Student: A tryptophan on one of the target's helices stands out at this site. The target is a nucleotidyltransferase family protein from Parabacteroides, possibly a single domain of it.

Target sequence: MYIQQAIRKDVNRFTTICREHGIKTLYAFGSSVTDQFNPETSDIDLLVEMEDMEPMERGEKLLSLWDKLEAFFHRKVDLLTQKATTNPFLLQSINVTKLLLYDNQRKKVLI

Starting nanobody: QVQLQESGGGLVQAGGSLRLSCAASERAFSSYAVGWFRQGPGKEREFAAAISWSGGRTYYADSVKGRFTISRDNDKNTVYLQMNSLKPDDTAVYYCAAGVLFGSLEARYPDLYDYWGQGTQVTVSS

Computed backbone of the complex, before any changes:
Amino acid sequence: MYIQQAIRKDVNRFTTICREHGIKTLYAFGSSVTDQFNPETSDIDLLVEMEDMEPMERGEKLLSLWDKLEAFFHRKVDLLTQKATTNPFLLQSINVTKLLLYDNQRKKVLI
Amino acid sequence: QVQLQESGGGLVQAGGSLRLSCAASERAFSSYAVGWFRQGPGKEREFAAAISWSGGRTYYADSVKGRFTISRDNDKNTVYLQMNSLKPDDTAVYYCAAGVLFGSLEARYPDLYDYWGQGTQVTVSS
């Protein structure tokens, strides 16, 4: 899977990004976790759950996280929050392929 | 408590251009992604375009890609939709909507937006 190989190239940097941004969980979904990923054209789809924090701080951390993930993967990232799961079509689409990448309770990348 | 007001609608000939504006009542508007939706006669409301709060990410429906351009001016709390090469099928009431941080996938779903404007009519004559 593309997403796992990309992270394995620099697990320490990816783990640092996740820890610095107050992430509770981070999932990948879509083509990056399937055989349909095209290295030249595909985006990376991620779903993030943030720890509880003040709304302004949460917004700032989400933007920083988004920028750092695009820099890490050298490609466009579509970063969704838990609000996306309130739409049943998005939730079903995410659940088909979702893969847990980071869990703060385990304090490590899970690939 | 964000209040949104669209303006710039009107009657235009096919092939013409029109610029819509979505002005917000609140200074924190820069913290919201903004989407434009449209509803033609007898049709369901459909996604047209969206822009992230920073202005760095834009998204378009396939039906408007290359013809419409969304932009924002956070100093004026305003989002613009520049509509070029207009077609009769673009005739609709255009609504702006705002919500907290959306990716491209989220931007297409109206139920994920928290605040909505009243709409502005765009009519494209043949």
């Amino acid at each position: 899977m593309y997403i796992q190989q990309a992270i394995r190239k620099d697990v320490n940097r990816f783990t640092t990004i996740c820890r610095e941004h107050g992430i509770k969980t981070l999932y990948a979904f879509g083509s990056s976790v399937t055989d349909q990923f095209n290295p030249e054209t595909s985006d990376i789809d991620l779903l993030v759950e943030m720890e509880d924090m003040e709304p302004m701080e949460r917004g700032e951390k989400l933007l920083s996280l988004w920028d750092k993930l695009e820099a890490f993967f050298h490609r466009k990232v579509d970063l969704l929050t838990q609000k996306a799961t309130t739409n049943p079509f998005l939730l079903q689409s995410i659940n088909v392929t979702k893969l847990l990448l980071y869990d703060n309770q385990r304090k490590k990348v899970l690939i | 408590q964000v209040q949104l007001q669209e303006s710039g609608g009107g009657l235009v000939q096919a092939g013409g251009s029109l610029r819509l504006s979505c002005a917000a009542s609140e200074r924190a508007f820069s913290s919201y992604a903004v989407g434009w939706f449209r509803q033609g006669p007898g049709k369901e409301r459909e996604f047209a375009a969206a822009i992230s709060w920073s202005g760095g990410r834009t998204y378009y429906a396939d039906s408007v890609k290359g013809r419409f351009t969304i932009s924002r001016d956070n100093d004026k709390n305003t989002v613009y939709l520049q509509m070029n090469s207009l077609k009769p099928d673009d005739t609709a009431v255009y609504y702006c909507a705002a919500g907290v941080l959306f990716g491209s996938l989220e931007a297409r779903y109206p139920d994920l937006y928290d605040y909505w404007g009243q709409g502005t009519q765009v009519t494209v004559s043949s």

How does the nanobody sit?

Tutor: Its CDR2 loop meets the helix carrying that tryptophan, Trp66, while CDR3 follows the target's strand around Asp78 and reaches Lys83 and Asn87. Numbering runs sequentially along each chain, with no antibody scheme. The structures are models, so every effect on binding is a prediction. Each variant is compared with the parent, the best design so far.

Student: What does p.Gly103His do in CDR3?

Tutor: Predicted binding is greatly reduced, and the model cannot place the binder reliably. The glycine just grazes the target's Trp66 and strand residues Asp78 to Leu80. There may be no room for a side chain.

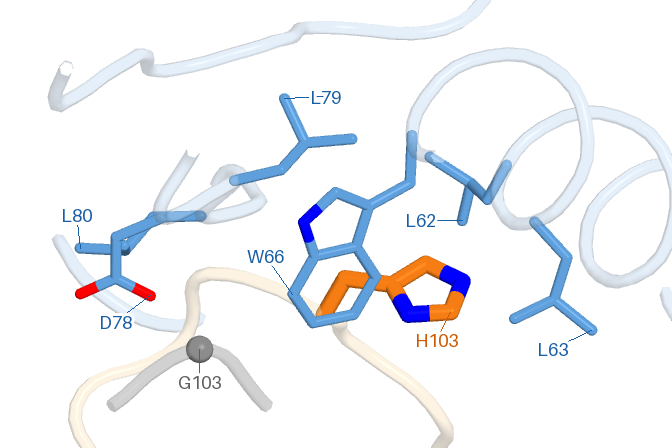
The p.Gly103His variant is overlaid on the parent's pose near target Trp66 and Asp78, with the old residue gray, the new orange and the target blue. The close-ups each come from a single predicted structure, whose polar contacts are dashed; the text goes by what most predictions agree on, which may be fewer bonds.

Student: And p.Asp111His, in the same loop?

Tutor: It comes out far behind in the prediction, with no dependable pose. Aspartate hydrogen-bonds to the target's Asn87, and a bulkier, mostly neutral ring probably cannot reproduce that geometry.

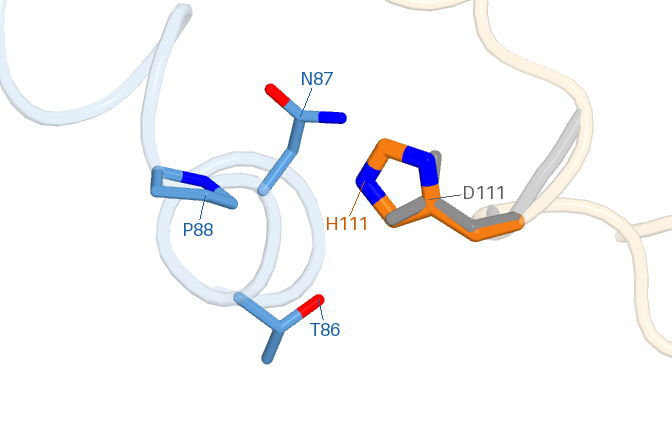
The p.Asp111His variant is overlaid on the parent's pose beside target Asn87.

Student: What about reversing a CDR3 charge with p.Glu106Lys?

Tutor: That is predicted to be very damaging, and the placement becomes uncertain. Glutamate lies against the target's Leu80 and Ala84 and accepts a hydrogen bond from the Thr81 backbone. Lysine cannot accept that bond, and its positive charge may suit this patch poorly.

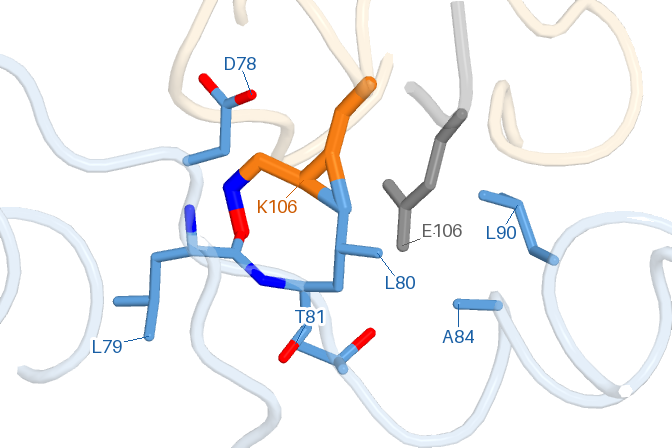
The p.Glu106Lys edit is shown with target Leu80, Thr81 and Ala84.

Student: Next door, how does p.Leu105Arg fare?

Tutor: Predicted binding is essentially unchanged, and the parent stays. Leucine rests on the target's Phe29 and Leu80, with a backbone hydrogen bond to Asp78. Arginine instead forms salt bridges with Asp45 and Asp78 and lies along Leu80 and Leu90, while the binder's Phe102 gains contact with target Leu63. The gains and losses seem to cancel.

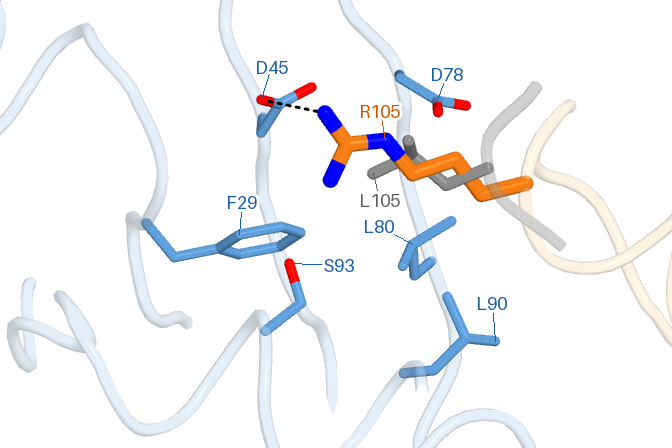
The p.Leu105Arg edit is shown among target Phe29, Asp45, Asp78 and Leu80.

Student: What happens in CDR2 with p.Arg57His?

Tutor: Predicted binding is improved, and this becomes the parent. Arginine leans on the target's Trp66 and forms salt bridges with Asp67 and Glu70. Histidine gives those up, but touches Trp66, Glu70 and Lys76 and hydrogen-bonds to Glu70.

Elsewhere, binder Ser52 reaches Trp66, and binder Phe102 settles against target Leu79 with a backbone-to-backbone hydrogen bond, though Glu106 loses its bond to Thr81. The compact ring may let both loops seat more closely.

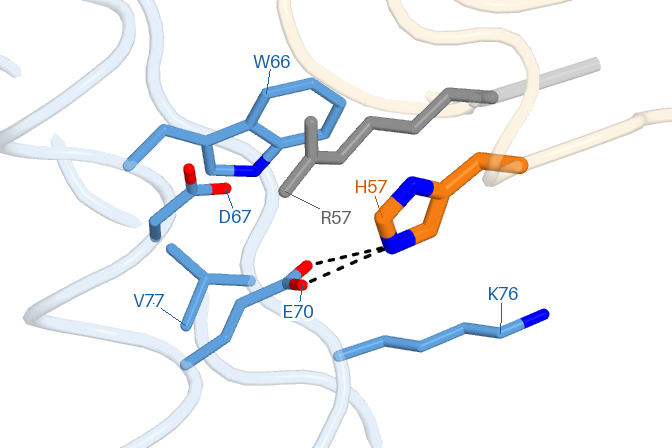
The p.Arg57His edit is shown with target Trp66, Asp67, Glu70 and Lys76.

Student: How about p.Phe102Leu in CDR3?

Tutor: This variant is less likely to bind, by the model. Phenylalanine nestles among the target's Leu62, Leu63, Trp66 and Leu79. Leucine leaves that hydrophobic cluster and only brushes Lys83, and binder Ser52 loses Trp66. The ring appears to anchor the loop.

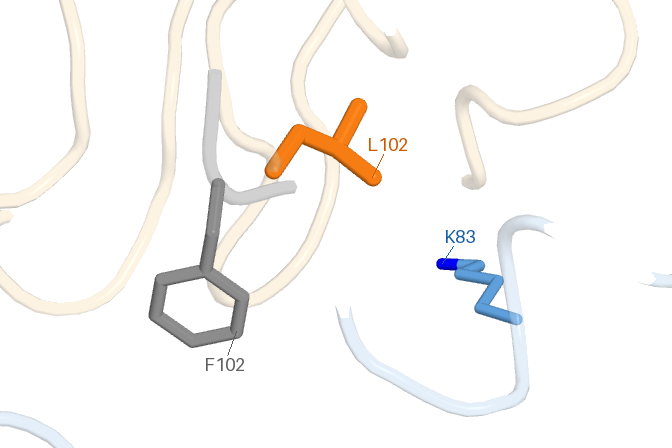
The p.Phe102Leu edit is shown near target Lys83, with the parent overlaid on the variant's pose.

Student: Further along CDR3, what does p.Leu112Glu do?

Tutor: Predicted binding is sharply reduced, and no trustworthy pose emerges. Leucine lies against the target's Lys83 and Ala84, with a backbone hydrogen bond to Lys83. Despite that nearby positive charge, a carboxylate probably suits this snug spot poorly.

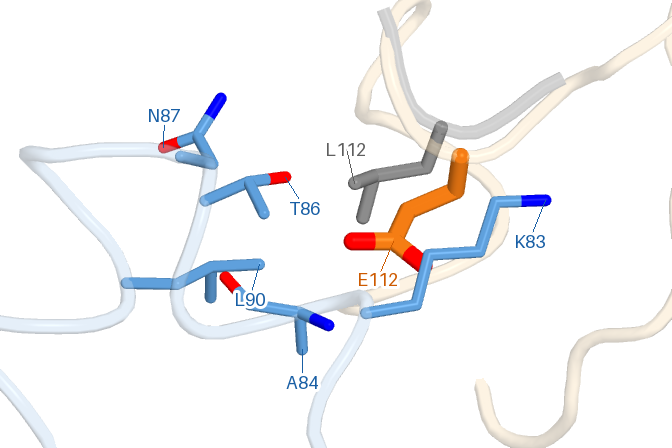
The p.Leu112Glu variant is overlaid on the parent's pose by target Lys83 and Ala84.

Student: And p.Leu112Phe?

Tutor: It falls far behind in the prediction. The ring touches the target's Lys83 and Ala84 and extends to Asn87 and Leu90, but the backbone bond to Lys83 disappears. So do the hydrogen bonds from binder Leu105 to Asp78 and binder Asp111 to Asn87. Extra bulk seems to push the loop out of position.

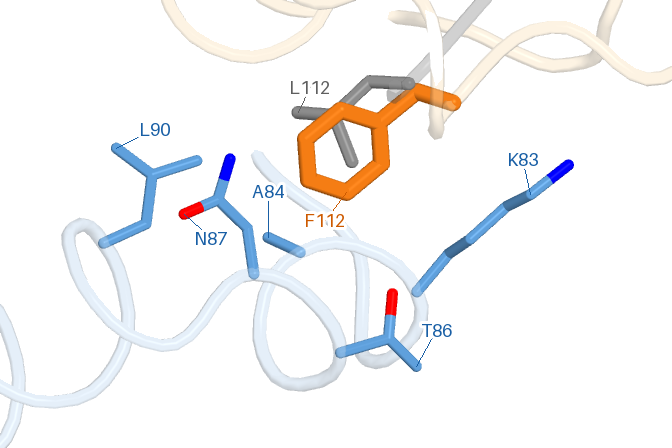
The p.Leu112Phe edit is shown with target Lys83, Ala84, Asn87 and Leu90.

Student: What comes of p.Glu106Val?

Tutor: It is predicted to be advantageous, and joins His57 in the parent. The glutamate, already without its Thr81 bond, touches the target's Leu80 and Ala84, while valine touches only Leu80. The benefit may come from no longer holding an unpaired charge against a nonpolar surface.

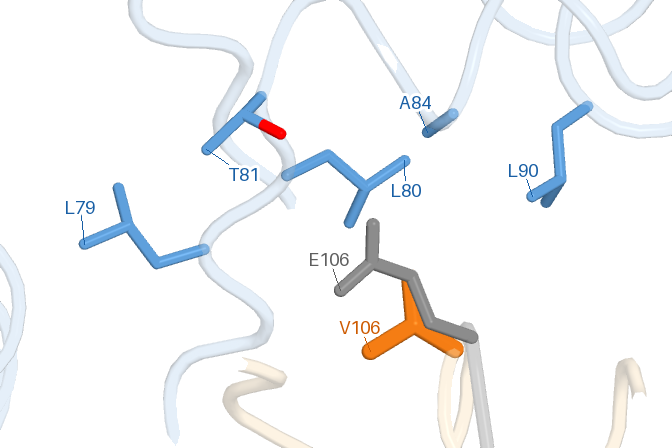
The p.Glu106Val edit is shown beside target Leu80 and Ala84.

Student: How does p.Phe102Leu behave in this parent?

Tutor: Here predicted binding is greatly reduced. Leucine stays against the target's Leu62, Trp66 and Leu79, keeps the Leu79 backbone bond and adds one to Trp66, but misses Leu63. The binder also loses Ser52's contact with Trp66, His57's bond to Glu70 and Leu112's bond to Lys83. Underfilling the cluster may loosen the whole interface.

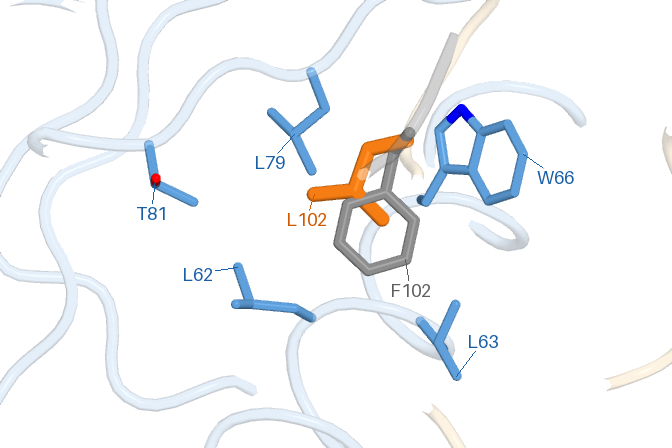
The p.Phe102Leu edit is shown among target Leu62, Leu63, Trp66 and Leu79.

Student: What about p.Tyr113His in CDR3?

Tutor: The binder is much less likely to bind, by the model, and its placement is unresolved. Tyrosine only skims the target's Lys83, so the contacts don't explain this. It might support the loop's own shape.

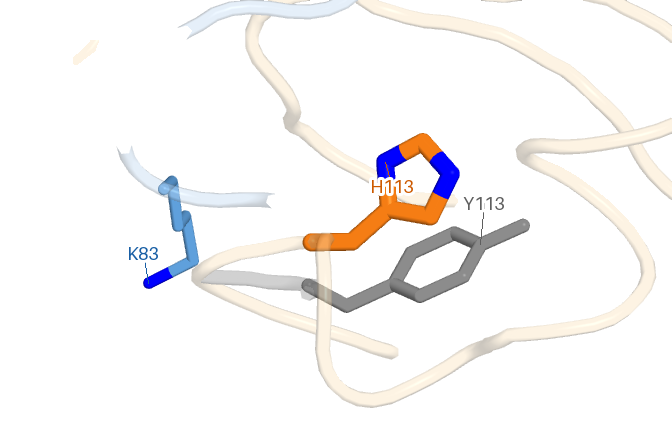
The p.Tyr113His edit is shown near target Lys83.

Student: Suppose p.Gly103Glu comes together with p.Asp111Glu?

Tutor: The pair is predicted to be severely damaging, with no reliable pose. Glutamate at 103 could crowd the target's Trp66 and repel Asp78, while the longer acid at 111 could miss the bond to Asn87. Their effects cannot be separated.

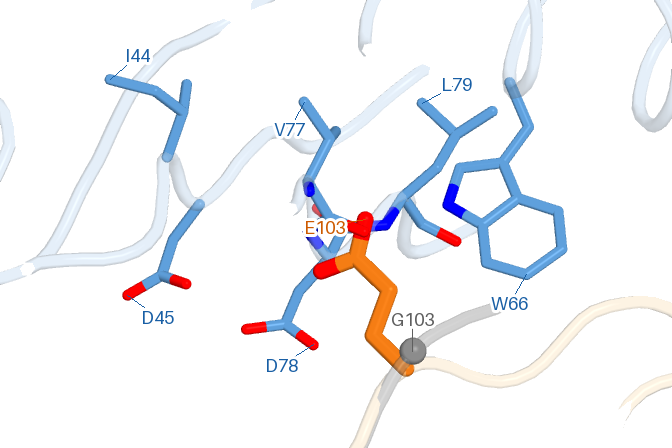
The p.Gly103Glu edit is overlaid on the parent's pose near target Trp66, Val77 and Asp78.

Student: And p.Phe102His?

Tutor: Predicted binding is reduced by a wide margin. Histidine still meets the target's Leu62, Leu63 and Trp66 and keeps the backbone bond to Leu79, but no longer nestles against that residue. A smaller, polar ring is probably a poor match for such greasy surroundings.

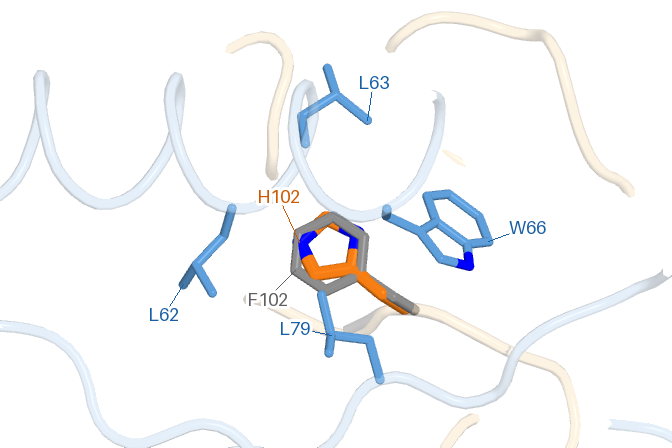
The p.Phe102His edit is shown with target Leu62, Leu63, Trp66 and Leu79.

Student: How do the CDR3 edits p.Tyr109Trp and p.Tyr113Phe do together?

Tutor: They come out far behind in the prediction. Tyr109 rests on the target's Asn87 and Leu90, whereas tryptophan keeps only Asn87. Phe113 has no lasting contact where tyrosine grazed Lys83. Either edit, or both, could be responsible.

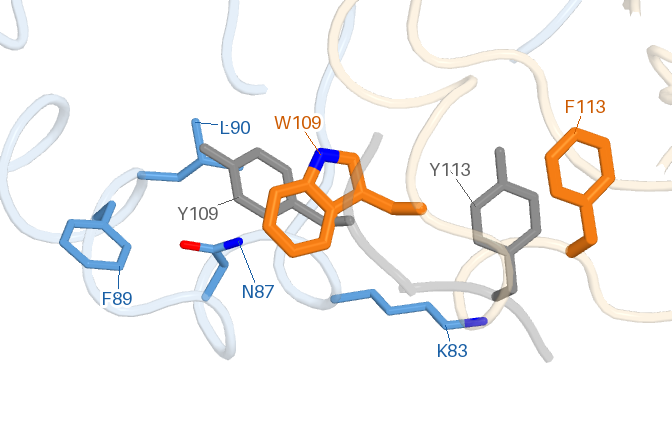
The p.Tyr109Trp and p.Tyr113Phe edits are shown with target Lys83, Asn87 and Leu90.

Student: What about p.Trp53Tyr in CDR2 with p.Tyr109Leu?

Tutor: That variant comes out ahead in the prediction, and both edits pass into the parent. Trp53 touches the target's Leu63, while tyrosine also reaches Trp66 and hydrogen-bonds to Asp67. Leu109 gives up Asn87 but keeps Leu90, a natural nonpolar partner, and binder His57 regains contact with Lys76. Tyrosine's hydroxyl suits the helix's acidic edge, but neither edit can be credited alone.

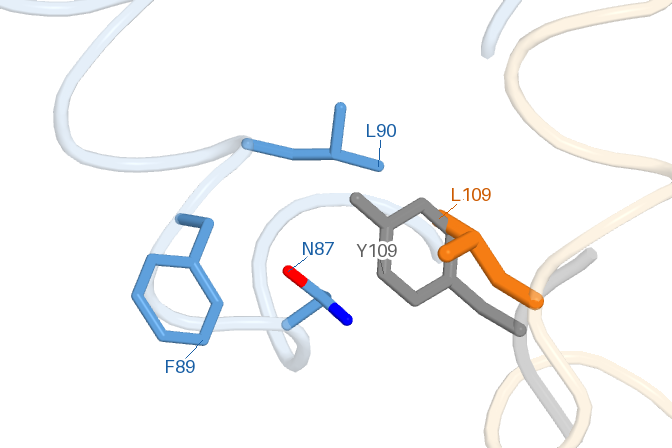
The p.Tyr109Leu edit is shown beside target Asn87 and Leu90.

Student: What does p.Leu112Tyr do?

Tutor: It is predicted to be highly damaging. Tyrosine spreads over the target's Lys83, Ala84 and Asn87 and hydrogen-bonds to the Ala84 and Asn87 backbones. Yet leucine's backbone bond to Lys83 goes, binder Leu109 leaves Leu90, and binder Asp111 loses its Asn87 bond. Like phenylalanine, it seems to gain contacts by displacing its neighbors.

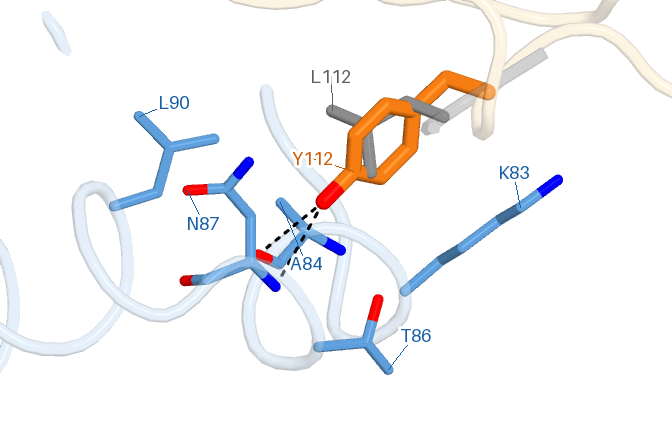
The p.Leu112Tyr edit is shown with target Lys83, Ala84 and Asn87.

Student: And p.Leu105Met?

Tutor: Predicted binding is reduced. Methionine keeps leucine's contacts with the target's Phe29, Asp78 and Leu90, including the backbone bond, and adds Asp45 and Leu80. Those contacts don't account for the drop. Perhaps it reaches the acids without the compensating charge that arginine brings.

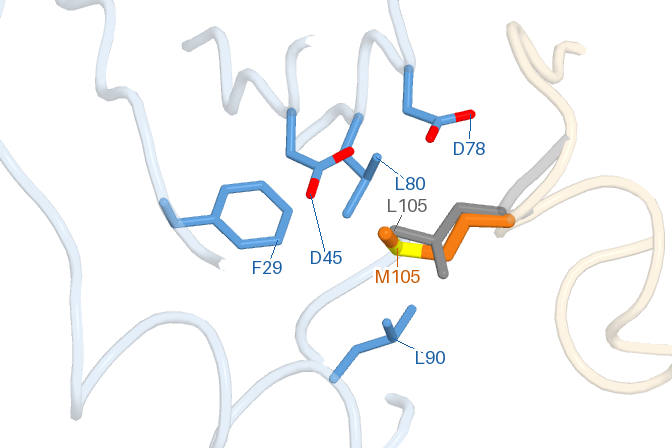
The p.Leu105Met edit is shown among target Phe29, Asp45, Asp78, Leu80 and Leu90.

Student: How about p.Tyr113Asn with p.Asp114Ser, both in CDR3?

Tutor: This variant is far less likely to bind, by the model, which finds no settled placement. Serine cannot make aspartate's salt bridge with the target's Lys83, and asparagine removes the ring that skims the same lysine. Either loss may matter.

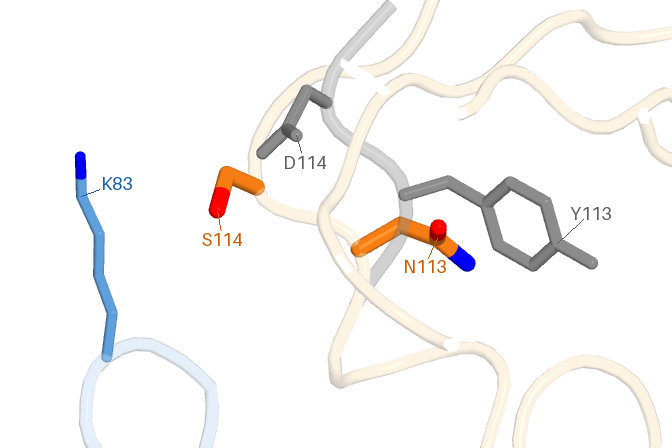
The p.Tyr113Asn and p.Asp114Ser edits are shown near target Lys83.

Student: Which design is best overall?

Tutor: The one carrying p.Trp53Tyr, p.Arg57His, p.Glu106Val and p.Tyr109Leu. Its predicted binding is greatly improved over the start, and its interface is modeled with confidence.

Final nanobody: QVQLQESGGGLVQAGGSLRLSCAASERAFSSYAVGWFRQGPGKEREFAAAISYSGGHTYYADSVKGRFTISRDNDKNTVYLQMNSLKPDDTAVYYCAAGVLFGSLVARLPDLYDYWGQGTQVTVSS

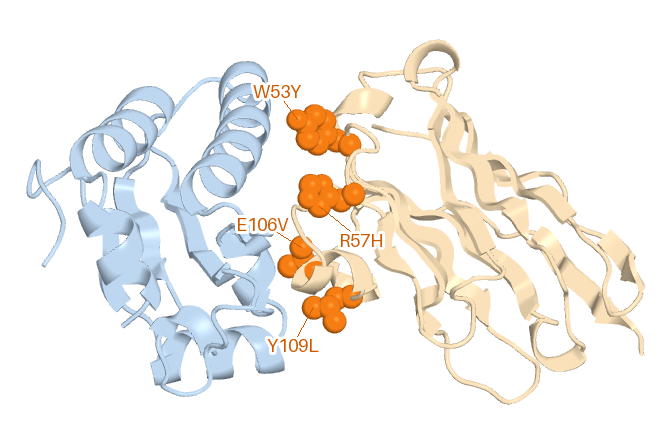
The whole final complex shows the target in pale blue and the binder in pale orange, with side chains that differ from the start as orange spheres.

Student: So what does this target want from a binder?

Tutor: The predictions favor surrounding the target's Trp66. The binder's Phe102 supplies a nonpolar aromatic ring for the cluster there, while Ser52, Tyr53 and His57 cover the helix, the rings hydrogen-bonding to Asp67 and Glu70.

Along the strand, they favor glycine at binder position 103, backbone bonds from Ser104 and Leu105 to target Asp78, and a small nonpolar valine at 106 against Leu80. Arginine is tolerated at 105. Beyond the strand, they favor binder Leu109 on Leu90, Leu112 on Ala84, Asp111 bonded to Asn87 and Asp114 paired with Lys83, with Tyr113 retained. Support for positions 53, 109 and 114 comes only from paired edits.

They disfavor leucine or histidine at 102, bulk at 103, methionine at 105, lysine at 106, histidine at 111, and an acid or aromatic ring at 112. Extra contacts are a poor trade, in these models, when they cost CDR3 its existing hydrogen bonds.